# Changes to a minibinder against an Acinetobacter RloB domain protein

The target is the RloB domain-containing protein from Acinetobacter haemolyticus, possibly a single domain of it.

Target sequence: MQAITQFNLQSLCIFDLDTVHNKCFLESISKYKSKTTEIFPIYSFPCIEVFFCLHFEQCTRPFNATEKKSIGDTVKEYFQQNFDGEYSETNRESIKKLIPKHKRAIYNSQKLIEHQIAIDSINPISTVHKLLVLLDSIFKRESPYTFERDIEIYIESKI

Starting binder: MSKDFEKLAKYGAGSATAQFIIALLDYFMENGLDEPAADVLLRVAPGYILNQAYRIRDEDLSEEERREAAESMKDVLTAALKLVERLLQ

All structures and binding outcomes here are computed predictions, not measurements.

## 1. Y11F, G14P, I21G

Basically, Y11F, G14P and I21G push predicted binding downward from the starting baseline. In the loop after the binder's first helix, Phe11 keeps target Phe25 but trades Val20 for His21, while Pro14 settles against target Asp16. Position 21, in the second helix, has no steady contact either way. Proline restricts a loop and glycine loosens a helix, so the cost may lie in the backbone.

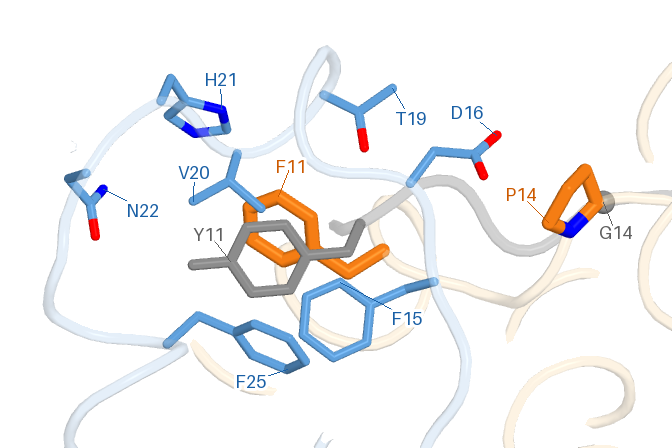
Y11F and G14P near target Asp16, Val20, His21 and Phe25, with old side chains gray, new ones orange and target residues blue. Each close-up shows one of several predicted models, with close polar atoms joined by dashes; some don't hold up in repeat predictions, and the text doesn't count them.

## 2. K7M, A16Y, V44L

Mutant K7M, A16Y, V44L, modelled against the target, shows a large loss in affinity. In the binder's second helix, Ala16 only grazes the target; Tyr16 packs against target Ile48 and hydrogen-bonds to Glu89. Yet binder Phe20 loses target Ile48 and Phe51, suggesting that the added bulk displaces it. In the third helix, Leu44 keeps target Leu131 but loses Leu12. Met7 touches target Phe25, as the lysine does.

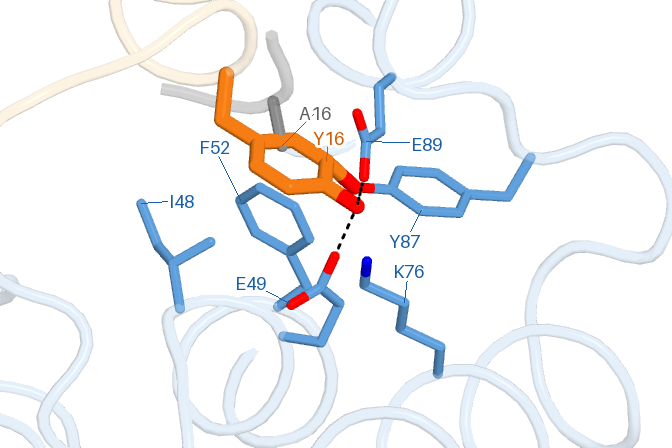
A16Y beside target Ile48, Phe52 and Glu89.

## 3. F20Y, A23Y, E35K

With F20Y, A23Y and E35K introduced, predicted affinity falls. Binder Phe20 sits among target Ile48, Phe51, Phe52, Ile95 and Val128. Tyr20 loses Ile95 and brings a hydroxyl into surroundings that probably suit it poorly. A turn along the helix, Tyr23 swaps target Lys96 for Ile99, which binder Leu24 then loses. Position 35 stays clear of the target.

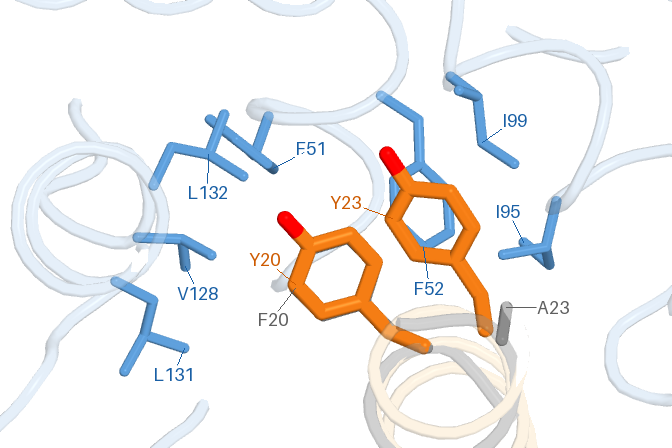
F20Y and A23Y among target Phe51, Phe52, Ile95, Ile99 and Val128.

## 4. D4R, K7G, E35L

Basically, D4R, K7G and E35L leave predicted binding where it is. In the binder's first helix, position 4 moves from target Ser28 to Tyr32, and Gly7 gives up most of the lysine's contact with target Phe25. Leu35 makes no steady contact. These positions appear tolerant, and the baseline stays.

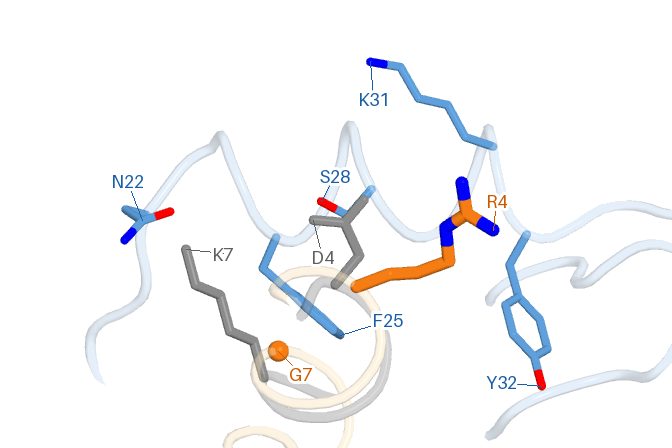
D4R and K7G near target Phe25, Ser28 and Tyr32.

## 5. G12A, Y27E, V40I

Mutant G12A, Y27E, V40I shows a loss in computed affinity. Binder Glu27 still meets target Ile99, but an acid is probably a poorer partner for that hydrocarbon than a ring. In the third helix, Ile40 keeps the valine's contact with target Leu135. Ala12 barely reaches the target from the loop. Binder Phe20 also loses target Ile48 and Val128.

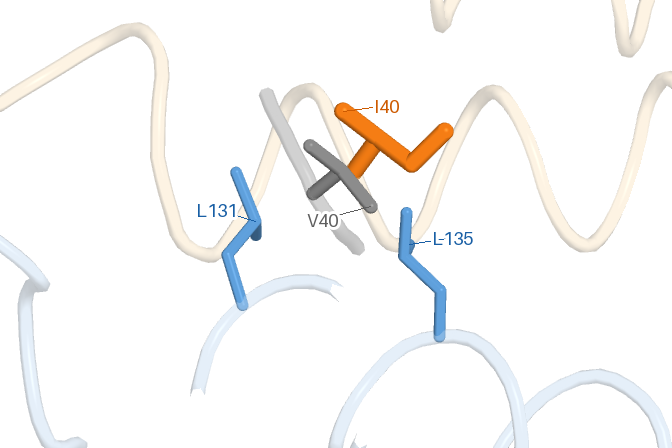
V40I beside target Leu131 and Leu135.

## 6. K7R, A16L, T17A

With K7R, A16L and T17A introduced, predicted affinity falls sharply. Binder Leu16 packs against target Ile48, Glu49 and Phe52, while Ala17 loses the threonine's hold on target Ile14 and Arg7 leaves target Phe25. The binder shifts, and its Phe20 again loses target Ile48. Extra bulk at 16 may compete with that ring for room.

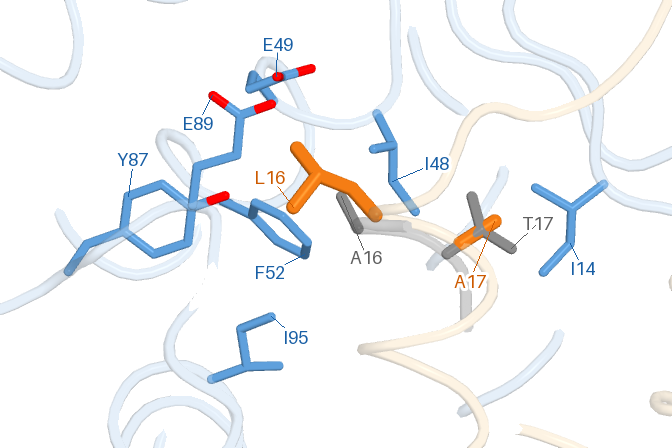
A16L and T17A near target Ile14, Ile48, Glu49 and Phe52.

## 7. K7M, T17F, D39L

Basically, K7M, T17F and D39L push predicted binding far downward. Binder Phe17 extends the threonine's contact with target Ile14 to Ile48 and Leu131, but binder Phe20 loses target Ile48 and Val128. The new ring plausibly crowds the existing one. Binder Met7 and Leu39 retain their target partners, Phe25 and Ile138 respectively.

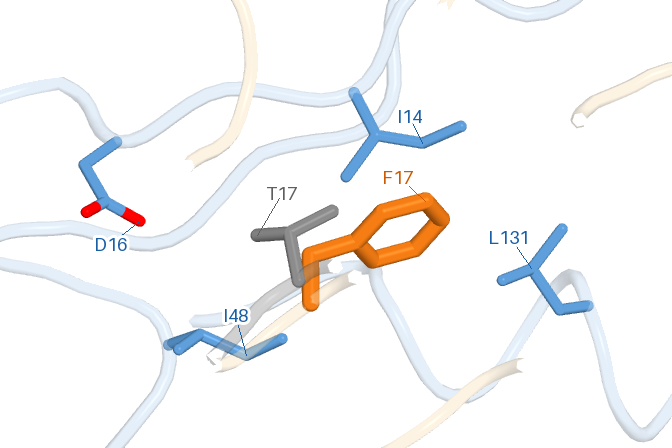
T17F among target Ile14, Ile48 and Leu131.

## 8. I21V, A23R, E35Y

Mutant I21V, A23R, E35Y shows a large loss in modelled affinity. Binder Arg23 keeps the alanine's contacts with target Ile95 and Lys96 and adds Ile99, but brings a positive charge close to target Arg92. Repulsion and bulk may both count against it. Binder Val21 only brushes target Ile14, and Tyr35 stays out of contact.

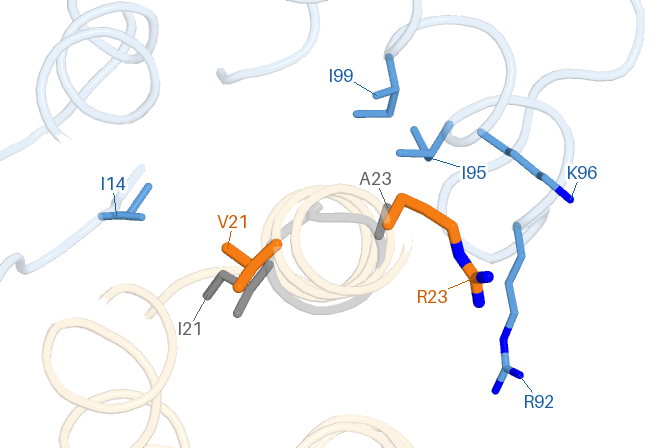
A23R and I21V near target Ile14, Arg92, Ile95, Lys96 and Ile99.

## 9. S15P, P36D, Y54A

With S15P, P36D and Y54A introduced, predicted affinity rises, and all three changes enter the baseline. Binder Pro15 packs against target Glu89, which the serine only grazes, and proline may steady the start of the second helix. Asp36 keeps the contact with target Ile138, while position 54 stays off the interface. Binder Tyr27 also gains target Pro100 and Phe139. No single change can be credited.

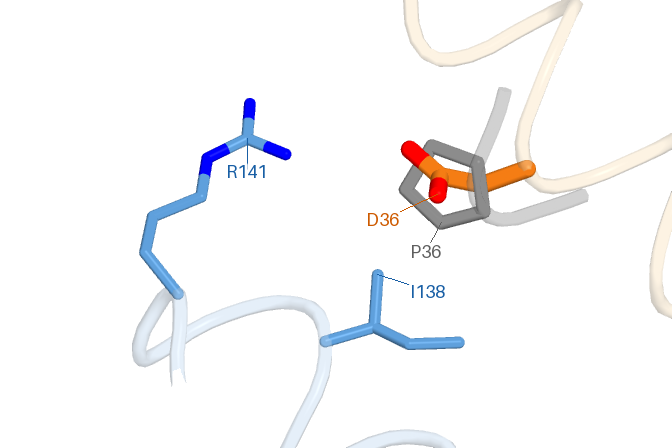
P36D near target Ile138 and Arg141.

## 10. A23D, D26S, V44A

Basically, A23D, D26S and V44A push predicted binding far downward. Binder Asp23 hydrogen-bonds to target Ser94 and the Ile95 backbone but loses Ile99, and binder Gln19 loses its hydrogen bond to target Arg92. The new polar contacts seem to disturb the helix's fit. Binder Ala44 hardly reaches target Leu12, where valine packs, and position 26 remains marginal.

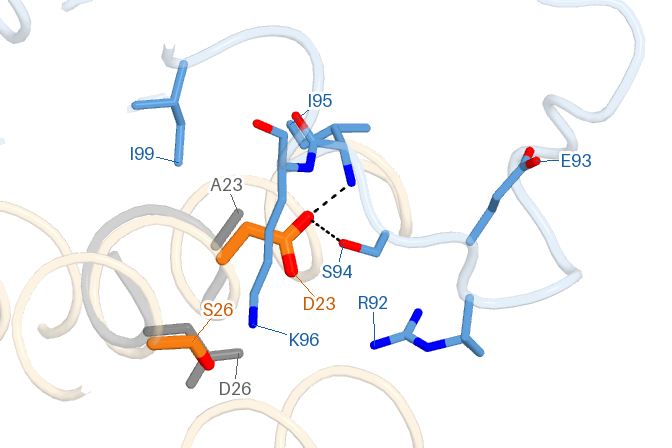
A23D and D26S near target Arg92, Ser94, Ile95 and Lys96.

## 11. A16D, Y27G, R43E

Mutant A16D, Y27G, R43E shows a large loss in predicted affinity. Binder Asp16 lands near the target's own Asp16, Glu49 and Glu89, where repulsion is likely. Gly27 forfeits the tyrosine's packing on target Ile99, Pro100, Leu135 and Phe139. In the third helix, Glu43 keeps the backbone hydrogen bond to target Leu12, but its packing moves to Leu134. Any of these could contribute.

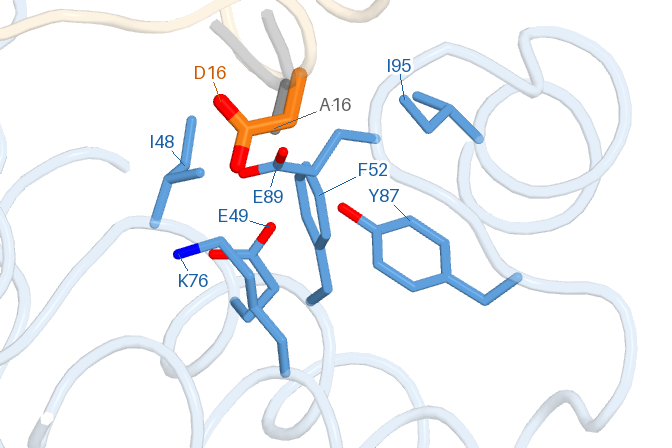
A16D near target Ile48, Glu49 and Glu89.

## 12. F5I, P15S, A16P

With F5I, P15S and A16P introduced, computed affinity falls and the binder shifts. Its Ile5 loses the phenylalanine's contacts with target Tyr32 and Ile39, and Ser15 leaves target Glu89. Binder Pro16 packs against target Glu49, Phe52 and Glu89 but lacks the alanine's backbone hydrogen bond to Glu89, probably because proline has no amide hydrogen to donate.

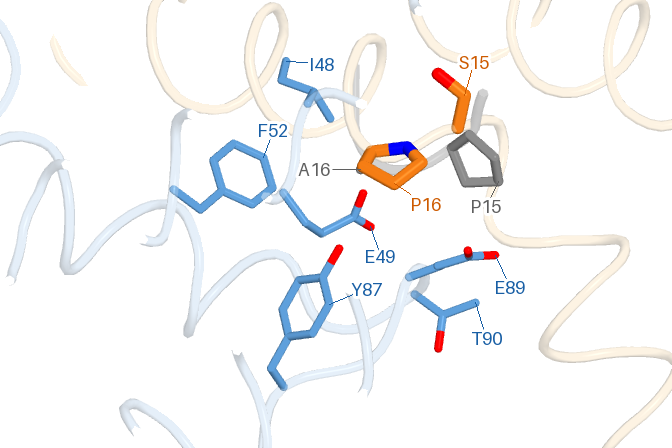
A16P and P15S near target Glu49, Phe52 and Glu89.

## 13. F28Y, P46N, L50T

Basically, F28Y, P46N and L50T push predicted binding upward, and this mutant becomes the baseline. In the binder's third helix, Asn46 hydrogen-bonds to target Ser11, whereas the proline makes no steady contact; removing proline may also relax the helix. Tyr28 keeps target Leu135 but loses Ile138 and Phe139, and position 50 stays off the interface. The binder shifts, and its Asp34 forms a salt bridge with target Arg141. The new polar contacts may explain the gain, which belongs to the changes as a set.

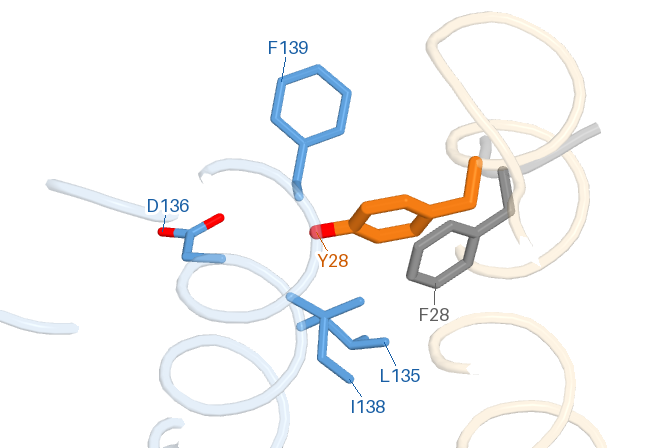
F28Y near target Leu135, Ile138 and Phe139.

## 14. D4E, F5Y, T17S

Mutant D4E, F5Y, T17S shows about the same predicted affinity, so the baseline stays. Binder Glu4 leaves target Lys31, Tyr5 keeps target Ile39 but loses Cys13 and Tyr32, and Ser17 only skims target Ile14 and Ile48. These lost contacts seem to cost little, so reduced packing at 17 is unlikely to explain mutant 6 alone.

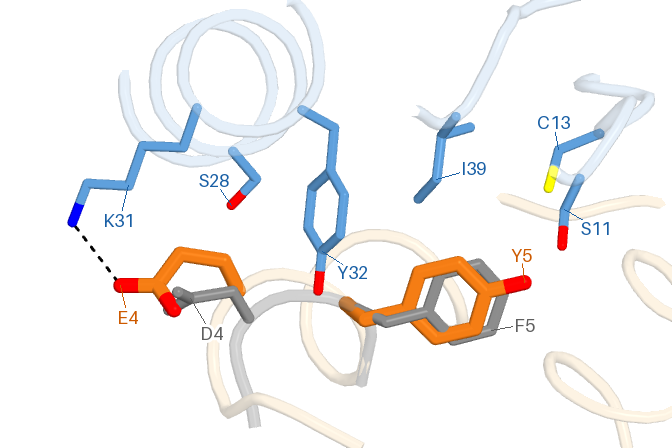
F5Y and D4E near target Cys13, Lys31, Tyr32 and Ile39.

## 15. E6M, G12N, A16Y

With E6M, G12N and A16Y introduced, modelled affinity falls. Binder Tyr16 spreads over target Glu49, Lys76, Tyr87 and Glu89 but loses the backbone hydrogen bond to Glu89, and binder Gln19 lets go of target Arg92. Bulk at 16 again appears to unsettle its neighbors. Binder Asn12 scarcely meets the target, and position 6 makes no steady contact.

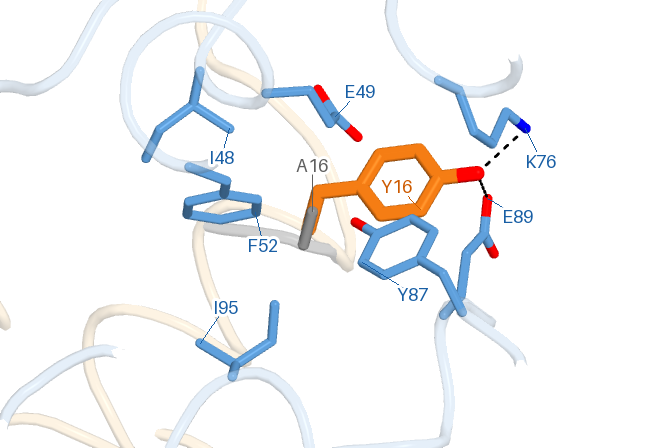
A16Y among target Glu49, Lys76, Tyr87 and Glu89.

## 16. Y11F, D36L, R43A

Basically, Y11F, D36L and R43A push predicted binding far downward. Binder Ala43 keeps the backbone hydrogen bond to target Leu12 but loses the arginine's packing and hydrogen bond at target Leu9. Phe11 leaves target Val20 and Phe25, and Leu36 keeps target Ile138 but not Met1. The binder shifts, and its Phe5 and Leu8 lose contacts too, suggesting a broad loosening of the first helix's grip.

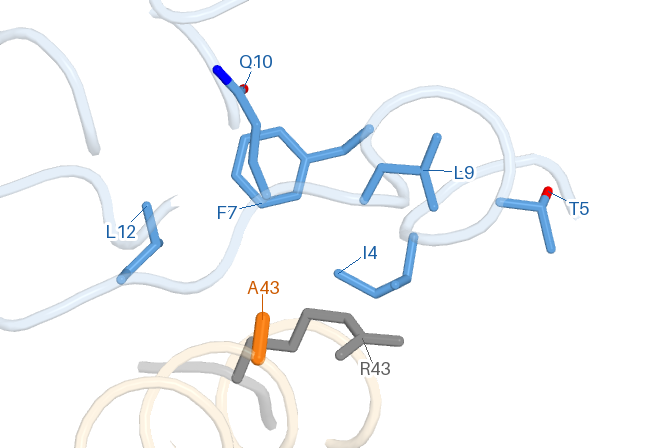
R43A near target Leu9, Gln10 and Leu12.

## 17. L8F, Y27F, Y28L

Mutant L8F, Y27F, Y28L shows essentially no change in predicted affinity, and the baseline stays. Binder Phe8 keeps target Phe25, Ser28 and Ile29, trading Phe15 and Tyr32 for Ile39. Phe27 holds target Ile99 but loses Pro100, and Leu28 moves from target Leu135 to Phe139. These sites appear to accept other sizeable hydrophobic side chains.

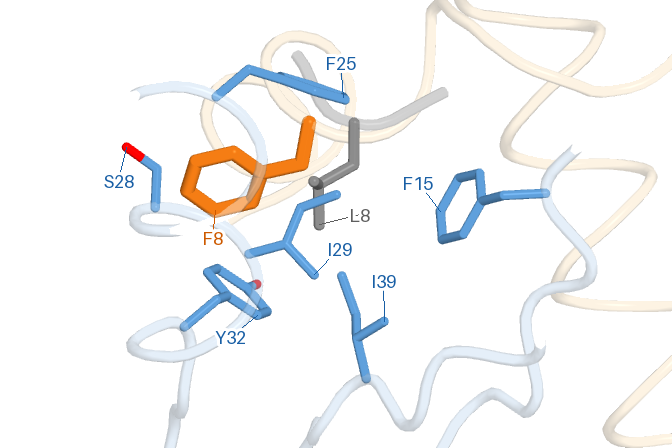
L8F among target Phe15, Phe25, Ile29, Tyr32 and Ile39.

## What the predictions favor

The best design is mutant 13, carrying S15P, F28Y, P36D, P46N, L50T and Y54A. It is predicted to bind far better than the start, with a confidently modelled interface.

Final binder: MSKDFEKLAKYGAGPATAQFIIALLDYYMENGLDEDAADVLLRVANGYITNQAARIRDEDLSEEERREAAESMKDVLTAALKLVERLLQ

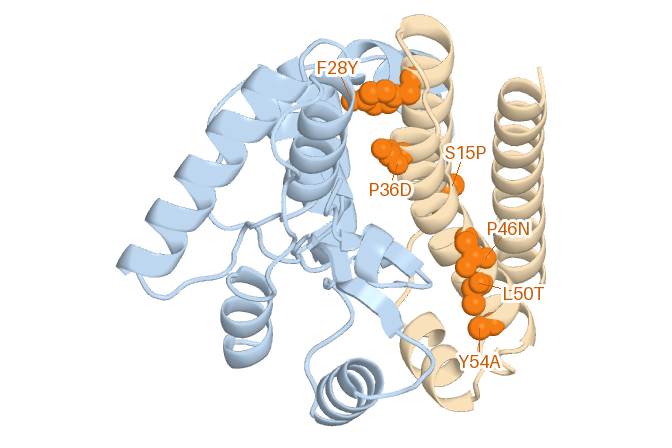
The whole final complex, with the target pale blue, the binder pale orange and side chains that differ from the start as orange spheres.

Because changes come in groups, preferences at single positions are inferences. The predictions favor a second helix centered on binder Phe20, set among target Ile48, Phe51, Phe52, Ile95, Ile99 and Val128. Around it, the binder does best with alanine at 16 and 23 and threonine or serine at 17. Every mutant replacing either alanine fares worse, even when it adds contacts. Binder Leu24 and an aromatic ring at 27 cover target Ile99.

On the first helix, the models favor a ring at binder position 5 against target Ile39 and leucine or phenylalanine at 8 against target Phe25, followed by Tyr11 and Gly12 in the loop. On the third, they favor Val40 against target Leu135, Arg43 along target Leu9 and Leu12, and Val44 against target Leu12 and Leu131. The best design also pairs binder Pro15, Gln19, Asp34 and Asn46 with target Glu89, Arg92, Arg141 and Ser11, respectively.

The predictions disfavor crowding binder Phe20, placing an acid at 16 or a charge of either sign at 23, and removing the ring at 27 or the arginine at 43.